# Mutating an antibody against MoaE

The surface this antibody Fv covered on MoaE, a molybdenum cofactor biosynthesis protein from Actinomycetes, consisted mainly of two helices and their adjoining loops. It mixed hydrophobic side chains with charged ones of both signs.

Target: MTIARVTDAPLSLDEHLRAVDDPHCGAVVSFVGQVRDHDPAVDGVVDAIEYSAHPDAERVLAGLVERFGGPDVKIAISHRVGRLGVGDYALVACVASAHRAEAFETSRALIEAVKTDLPVWKKQHDVAGGAHWVGL

Starting design: VH: QVQLQESGPGLVKPSQTLSLTCSFSGFSLSDSIVRLGWIRQPSGKGLEWLAHISWDDQKKYNPSLKSRLTISKDTSKNQVSLKITSVTAADTAVYFCAHAEILYGEFDYWGQGTLVTVSS VL: DIQMTQSTSSLSASVGDRVTITCRASQSFWGLFNWYQQKPGKAVKLLIYYADNLQSGVPSRFSGSGSGTDYTLTISSLQQEDFATYFCQQRSSKSRTFGQGTKLEIK

In silico complex, binder last:
């Protein structure tokens, strides 16, 4: 069972843990990206972050799951969009495999790939009218 | 079909600004999830990434060269440009433009390159 | 910040040989890793992306593997057209860095 989702709904770690449940997988690594009250891209205290996504973001995320997953590695991952407050989950990922080394390695590579290639970005207080994410 | 063609001055004098243009076809920088990058190769040497620009106008620069580099795009002309200020002989190289479509590799298509020589 | 080292600058081999080219990162690096082929006068070709994914149109004799600091490109049965220079590359949210290249020559 796999999840590759970009959604405006709150994310559940338990949902993703259950999605990778497999009696042949003895190791599960989870990653939770939370909104903090400090961000290097924001001067001062963060109150909220708005995430925007390209219309194809979910297809890209599904493609990443396909490239990093396989018959021996189960992946469930979701990214939240919209306005998030401090402590809200922006990203939840679970990676399951037979042994812990593969689970750690895959989870680390997947998260780097998401940060580098997933077309999702943070919207900051940069304009009164907002920014054109898809602009183009 | 993706096509990329670099153009540049061929010869530039030291201390001047080097301007390069990549003309492309077979995709849209505004309607696709793509990046266009610049990579250079001095004669007989390895490859050095310079910069890239993304469909959403995000720009990334090689940290060691960032103060000298400017990348920009003109989507109406299907062009991406790179400027390198204050050039020296160390900037003599073949300059490549390269395409990346997210998920299918970065950089998956490269131009043939254009030689730029910095000489008095 | 991550340096990529290809310890072998030149490698001689014969058609039909199994060839392995190695690349080492200066610190652990997780899977955003490419291999490229360059021949004189030709456009650079991407061979492998995400460490072990074969680019479309690349022969199946090419494969990639590795994680952490150590990555390899393998050519299972060398062909005449495979004599070229091979570059590894890391990519991250901050930068892209290439190895210095390994030239594969006819023995």
């Amino acid at each position: 069972m796999t999840i590759a989702r970009v959604t405006d709904a709150p994310l559940s770690l338990d949902e993703h843990l259950r999605a990778v449940d497999d009696p042949h997988c003895g190791a599960v690594v989870s990653f939770v990206g939370q909104v903090r009250d400090h961000d290097p891209a924001v001067d001062g205290v963060v109150d909220a972050i708005e995430y925007s996504a390209h219309p194809d973001a979910e297809r890209v995320l599904a493609g990443l799951v396909e490239r990093f997953g396989g018959p021996d590695v189960k992946i469930a991952i979701s990214h939240r969009v919209g306005r998030l407050g401090v402590g809200d989950y922006a990203l939840v990922a679970c990676v399951a495999s037979a042994h812990r080394a593969e689970a750690f390695e895959t989870s680390r590579a997947l998260i780097e790939a998401v940060k580098t290639d997933l077309p999702v970005w943070k919207k900051q207080h940069d304009v009164a009218g907002g920014a054109h994410w898809v602009g183009l | 079909q993706v096509q990329l063609q670099e153009s540049g001055p061929g010869l530039v004098k030291p201390s001047q600004t080097l301007s390069l243009t990549c003309s492309f076809s077979g995709f849209s920088l505004s309607d696709s999830i793509v990046r266009l990058g610049w990579i250079r190769q001095p004669s007989g040497k390895g490859l050095e990434w310079l910069a890239h620009i993304s469909w959403d106008d995000q720009k990334k620069y090689n940290p060691s060269l960032k103060s000298r580099l400017t990348i920009s795009k003109d989507t109406s002309k299907n062009q991406v440009s790179l400027k390198i200020t204050s050039v020296t002989a160390a900037d003599t190289a073949v300059y490549f433009c390269a395409h990346a479509e997210i998920l299918y590799g970065e950089f998956d298509y490269w131009g043939q390159g254009t030689l730029v020589t910095v000489s008095s | 910040d991550i340096q990529m080292t290809q310890s072998t600058s030149s490698l001689s081999a014969s058609v039909g040989d199994r060839v392995t080219i190695t690349c080492r990162a200066s610190q652990s690096f997780w899977g955003l890793f490419n291999w490229y082929q360059q021949k004189p006068g030709k456009a650079v070709k991407l061979l492998i992306y995400y460490a072990d994914n074969l680019q479309s149109g690349v022969p199946s004799r090419f494969s990639g593997s590795g994680s952490g600091t150590d990555y390899t490109l393998t050519i299972s049965s060398l062909q005449q057209e495979d004599f070229a220079t091979y570059f590894c590359q890391q990519r991250s949210s901050k930068s892209r860095t290439f190895g210095q290249g390994t030239k594969l020559e006819i023995k």

HC and LC denote the antibody's heavy and light chains, each numbered sequentially. Every structure and outcome here came from a computational prediction, and none was measured in a laboratory. Each trial introduced a mutation into the best design so far and was judged against that design.

## Trial 1: HC I33N

HC I33, in CDR-H1, rested against target H54 and D56. The predicted effect of I33N on binding was strongly unfavorable. The variant could not be placed reliably, but a polar amide may have been a poor substitute for hydrophobic packing.

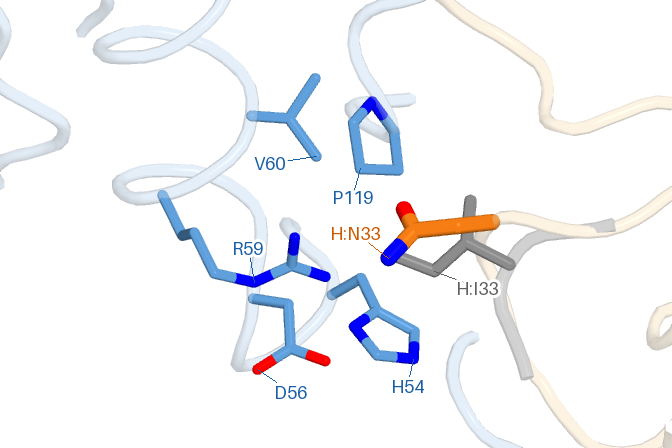
HC I33N is overlaid on the earlier pose, with the old side chain gray, the new one orange, and target H54, D56, R59, V60 and P119 blue. Only one of the repeated predictions is pictured each time, with dashes for its possible hydrogen bonds; the text goes by what most predictions agree on, which may be fewer bonds.

## Trial 2: HC R35I

HC R35, also in CDR-H1, hydrogen-bonded to the target T116 backbone and formed a salt bridge with target D117. It was changed to isoleucine, and predicted binding declined steeply. No dependable pose emerged, plausibly because a hydrocarbon side chain could supply neither interaction.

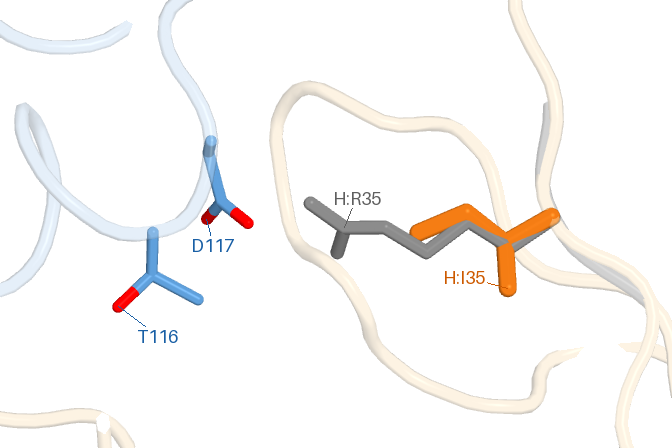
HC R35I is overlaid on the earlier pose beside target T116 and D117.

## Trial 3: LC Y50H

LC Y50, in CDR-L2, lay against target R67 and F68 and hydrogen-bonded to D117. Y50H seemed to diminish modelled affinity greatly. The binding geometry became uncertain, perhaps because the smaller ring could not span both the packing site and the acid.

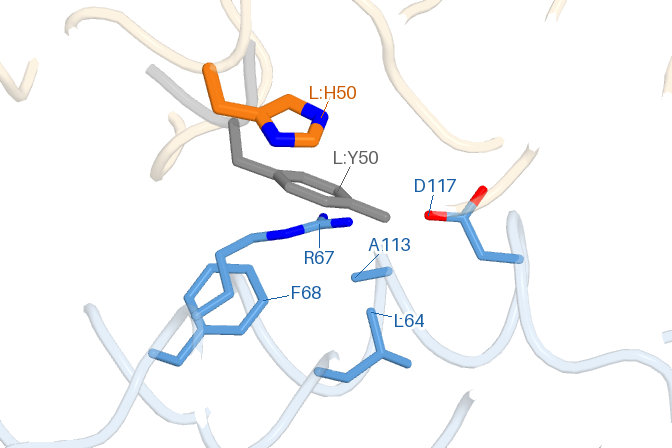
LC Y50H is shown with target L64, R67, F68, A113 and D117.

## Trial 4: LC S93T

LC S93, in CDR-L3, only grazed target T116. Upon S93T, the complex was predicted to form far less readily. There was no reliable pose, and the faint original contact did not explain why one added methyl group cost so much.

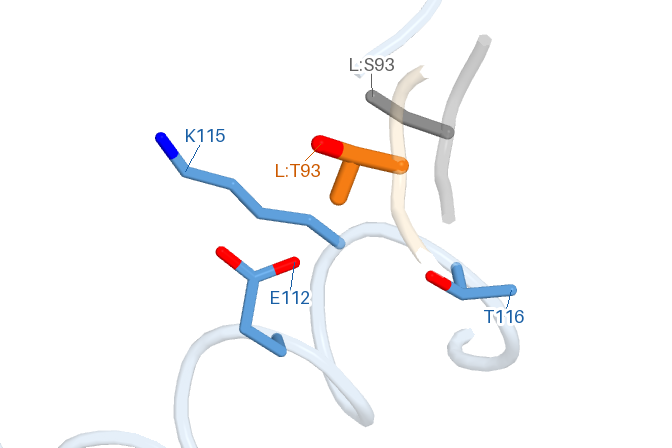
LC S93T is shown with target E112, K115 and T116.

## Trial 5: LC N53P

LC N53, in CDR-L2, lightly brushed target R67. The computed effect of N53P on binding was unfavorable. Proline made no consistent target contact, and losing the asparagine amide may have removed an opportunity for hydrogen bonding.

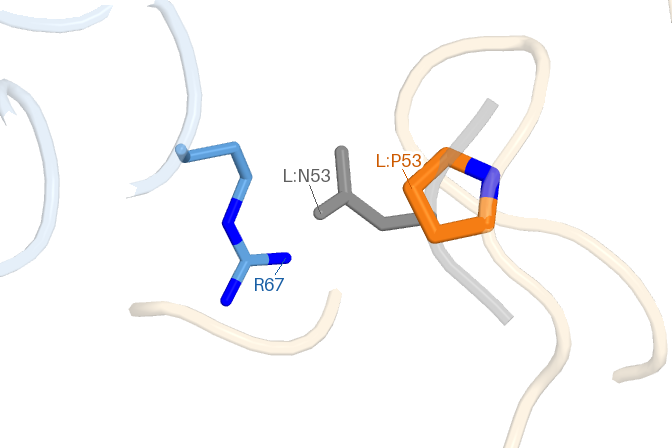
LC N53P appears beside target R67.

## Trial 6: LC R91T

LC R91, in CDR-L3, supplied another salt bridge to target D117. Threonine took its place, and expected binding fell sharply. The pose was unresolved, but a short, neutral side chain presumably left that acid less well compensated.

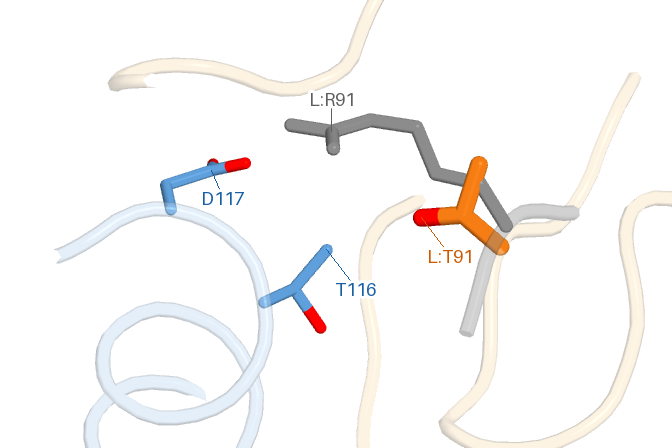
LC R91T is overlaid on the earlier pose near target T116 and D117.

## Trial 7: LC W30D

LC W30, in CDR-L1, lay across target E105, R108 and A109. W30D seemed to enhance predicted affinity greatly, and the variant became the best design so far.

The aspartate itself sat near target E112, a like-charge pairing that could hardly explain the gain. Elsewhere, however, the LC G31 backbone gained a hydrogen bond to target R108, LC L32 reached target A109, and LC Y50 reached target A113. Removing the bulky ring probably let the light chain settle better against this helix.

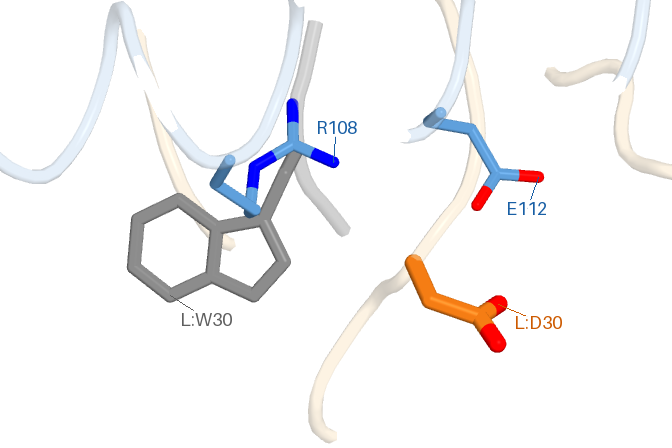
LC W30D is shown with target R108 and E112, with the old binder overlaid on the new pose.

## Trial 8: HC L103Y

HC L103, in CDR-H3, nestled against target V60, G63 and L64, while its backbone hydrogen-bonded to target R67. Upon L103Y, the modelled complex formed far less readily.

Tyrosine touched target R59 and V60 instead. Although HC I33 gained contact with target P119, HC D56 lost its hold on target W121, and LC N53 lost a hydrogen bond to target R67. The larger ring apparently fitted poorly and shifted the interface.

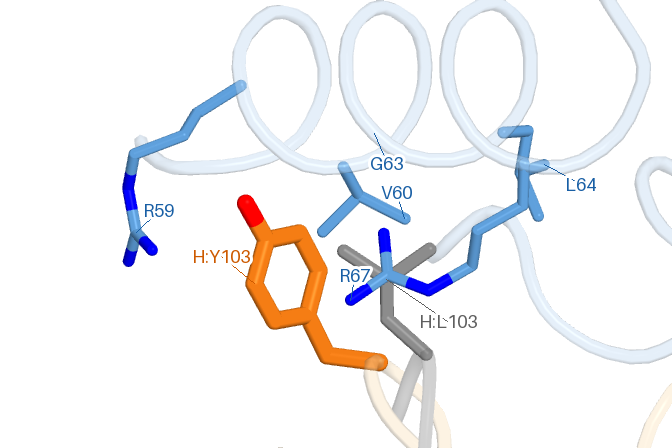
HC L103Y appears with target R59, V60, G63, L64 and R67.

## Trial 9: LC N53R

In the best design so far, LC N53 leaned on target R67 and hydrogen-bonded to its backbone. The prediction for N53R was strongly unfavorable for binding. No trustworthy pose resulted; a long, positive side chain probably could not reproduce the compact amide's fit beside another arginine.

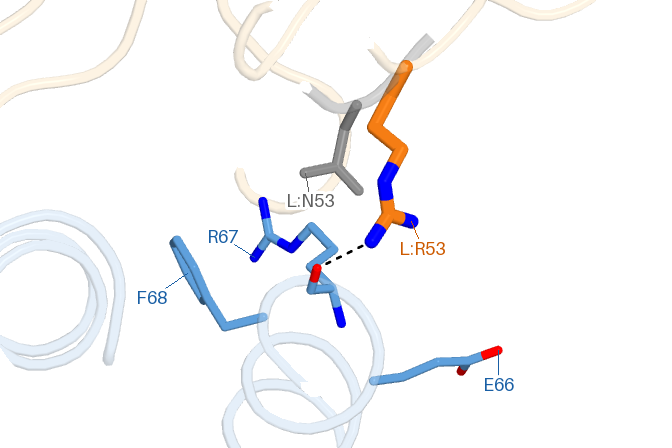
LC N53R is shown with target E66, R67 and F68.

## Trial 10: HC R35T

HC R35 still engaged target D117 and the T116 backbone. This time it became threonine, and predicted binding declined steeply. The variant had no convincing placement. Together with R35I, this suggested that the site needed arginine's reach and charge, which a small polar group could not replace.

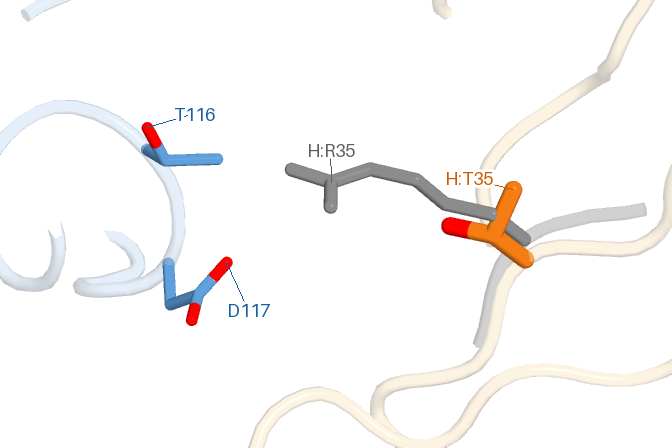
HC R35T appears beside target T116 and D117.

## Trial 11: LC R91K

LC R91 remained paired with target D117. R91K seemed to enhance computed affinity, and it joined LC W30D in the best design so far. Lysine kept the salt bridge and added packing against target T116, suggesting that its slimmer tip delivered the same charge with a better fit.

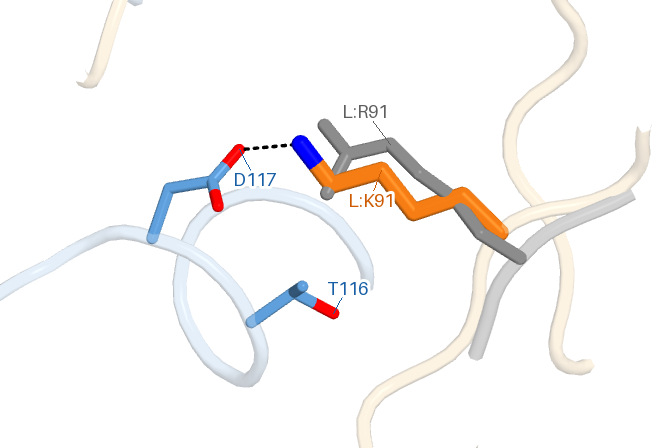
LC R91K is shown with target T116 and D117.

## Trial 12: LC D30F

LC D30 sat close to the similarly charged target E112. Upon D30F, the complex was expected to form far less readily.

Phenylalanine only skimmed target R108 and A109, and the backbones of LC S28 and G31 lost their hydrogen bonds to target R108. HC I33 gained contact with target D56, and HC E106 was no longer close to the like charge of target D117, but these changes did not compensate. As with tryptophan, aromatic bulk may have kept the loop from seating.

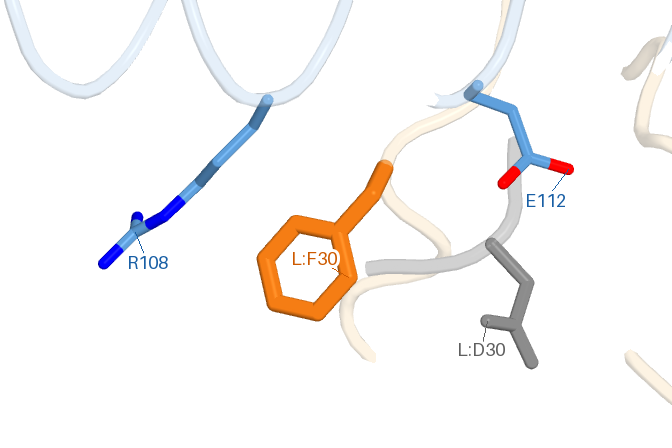
LC D30F appears with target R108 and E112.

## Trial 13: LC S92D

LC S92, in CDR-L3, made marginal contact with target T116. Aspartate was substituted, and the outcome was a large decline in predicted binding. It grazed target E112 and T116, while LC S28 lost its hydrogen bond to target R108. Repulsion from target E112 was a plausible cause.

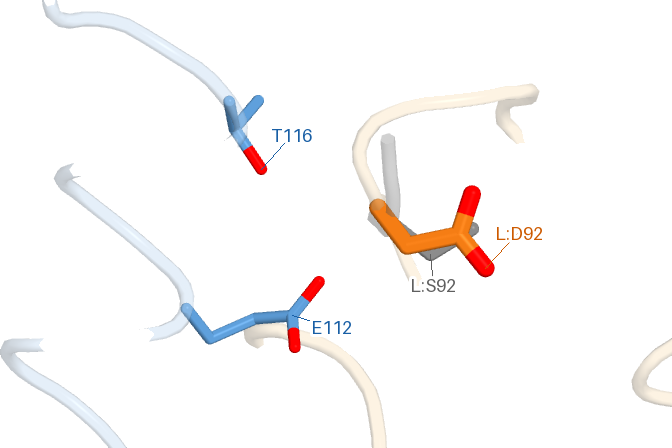
LC S92D is shown with target E112 and T116.

## Trial 14: LC Y49Q

The framework residue LC Y49 scarcely contacted target R67. Y49Q seemed to diminish modelled affinity greatly. Glutamine kept that faint contact, but HC L103 and LC Y50 both lost target L64, and LC S28 lost its bond to target R108. The tyrosine may have braced neighboring loops.

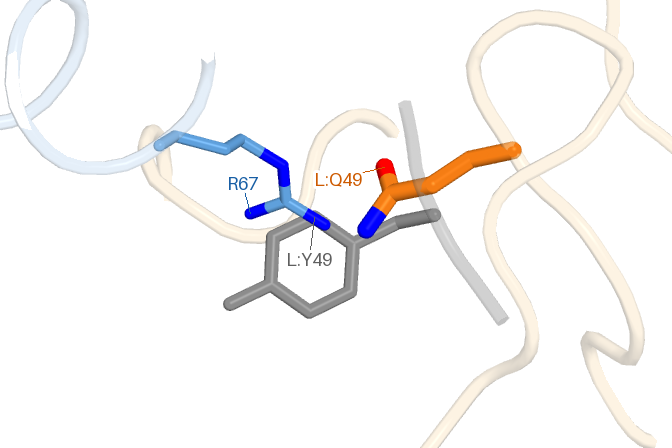
LC Y49Q appears beside target R67.

## Trial 15: LC N53E

LC N53 still lay against target R67 and bonded to its backbone. The computed effect of N53E on binding was strongly unfavorable.

Glutamate merely brushed target R67, which HC Y104 now contacted. HC I33 moved from target H54 to R59 and V60, and hydrogen bonds to target W121 and R108 were lost. Opposite charge was evidently not enough: glutamate, arginine and proline all lacked the short amide that seemed to suit this position.

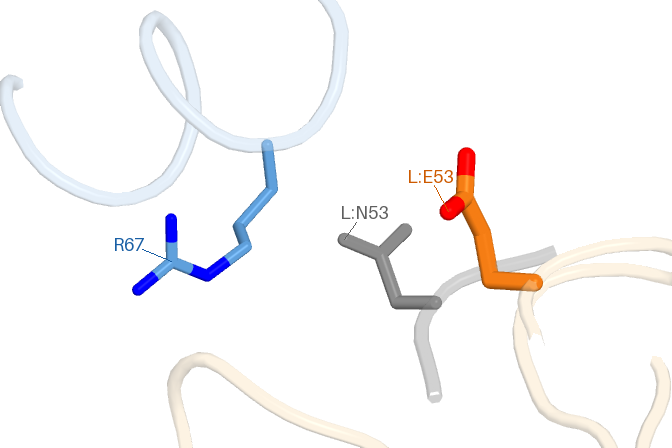
LC N53E is shown with target R67.

## Trial 16: LC K91A

LC K91 touched target T116 and formed a salt bridge with D117. Upon K91A, the complex was predicted to form far less readily. No reliable pose was found, echoing the threonine variant and supporting a need for a long, positive side chain.

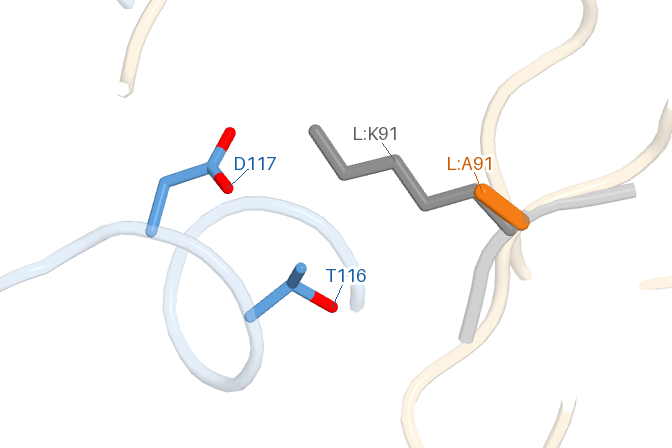
LC K91A appears with target T116 and D117.

## Trial 17: HC D56P

HC D56, in CDR-H2, pressed against target W121 and hydrogen-bonded to it. The predicted effect of D56P on binding was strongly unfavorable.

Proline kept the packing without the bond. HC S32 replaced HC I33 at target H54, and HC D31 approached the like charge of target D56. HC W55 lost target P119, and LC N53 lost its bond to target R67. The missing hydrogen bond, a stiffer loop, or both may have displaced the antibody.

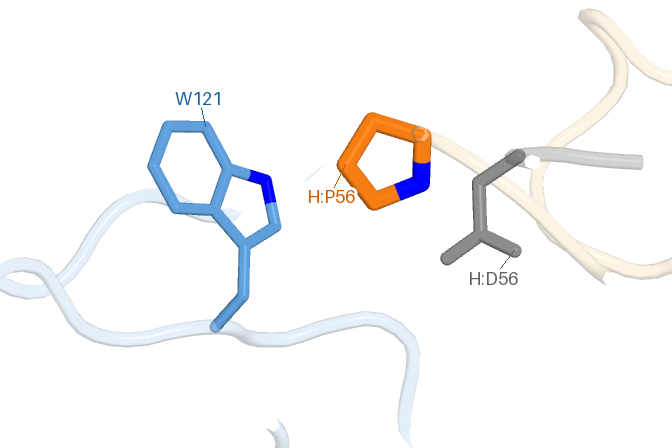
HC D56P is shown beside target W121.

## The final design and what MoaE wanted

The best design overall carried LC W30D and LC R91K and was predicted to bind far better than the start, with a confidently modelled interface.

Final design: VH: QVQLQESGPGLVKPSQTLSLTCSFSGFSLSDSIVRLGWIRQPSGKGLEWLAHISWDDQKKYNPSLKSRLTISKDTSKNQVSLKITSVTAADTAVYFCAHAEILYGEFDYWGQGTLVTVSS VL: DIQMTQSTSSLSASVGDRVTITCRASQSFDGLFNWYQQKPGKAVKLLIYYADNLQSGVPSRFSGSGSGTDYTLTISSLQQEDFATYFCQQKSSKSRTFGQGTKLEIK

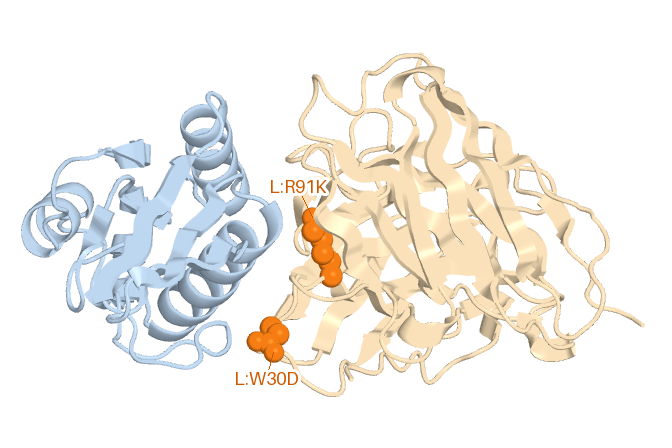
The whole final complex is shown with the target pale blue, the binder pale orange, and the LC W30D and R91K side chains as orange spheres.

The predictions favored long, positive side chains around target T116 and D117, specifically arginine at HC 35 and lysine at LC 91. Along the target helix from V60 to F68, they favored leucine at HC 103, tyrosine at LC 50 and asparagine at LC 53. Near target H54, P119 and W121, they preferred hydrophobic HC I33 and hydrogen-bonding HC D56. At LC 30, a small aspartate was favored over aromatic rings, probably because it let the nearby backbone reach target R108.

The predictions argued against neutralizing either partner of target D117, enlarging HC 103 to tyrosine, adding an acid at LC 92, or placing proline at LC 53 or HC 56. They also favored keeping LC Y49 and S93, where the substitutions tried were costly despite little direct contact at the time.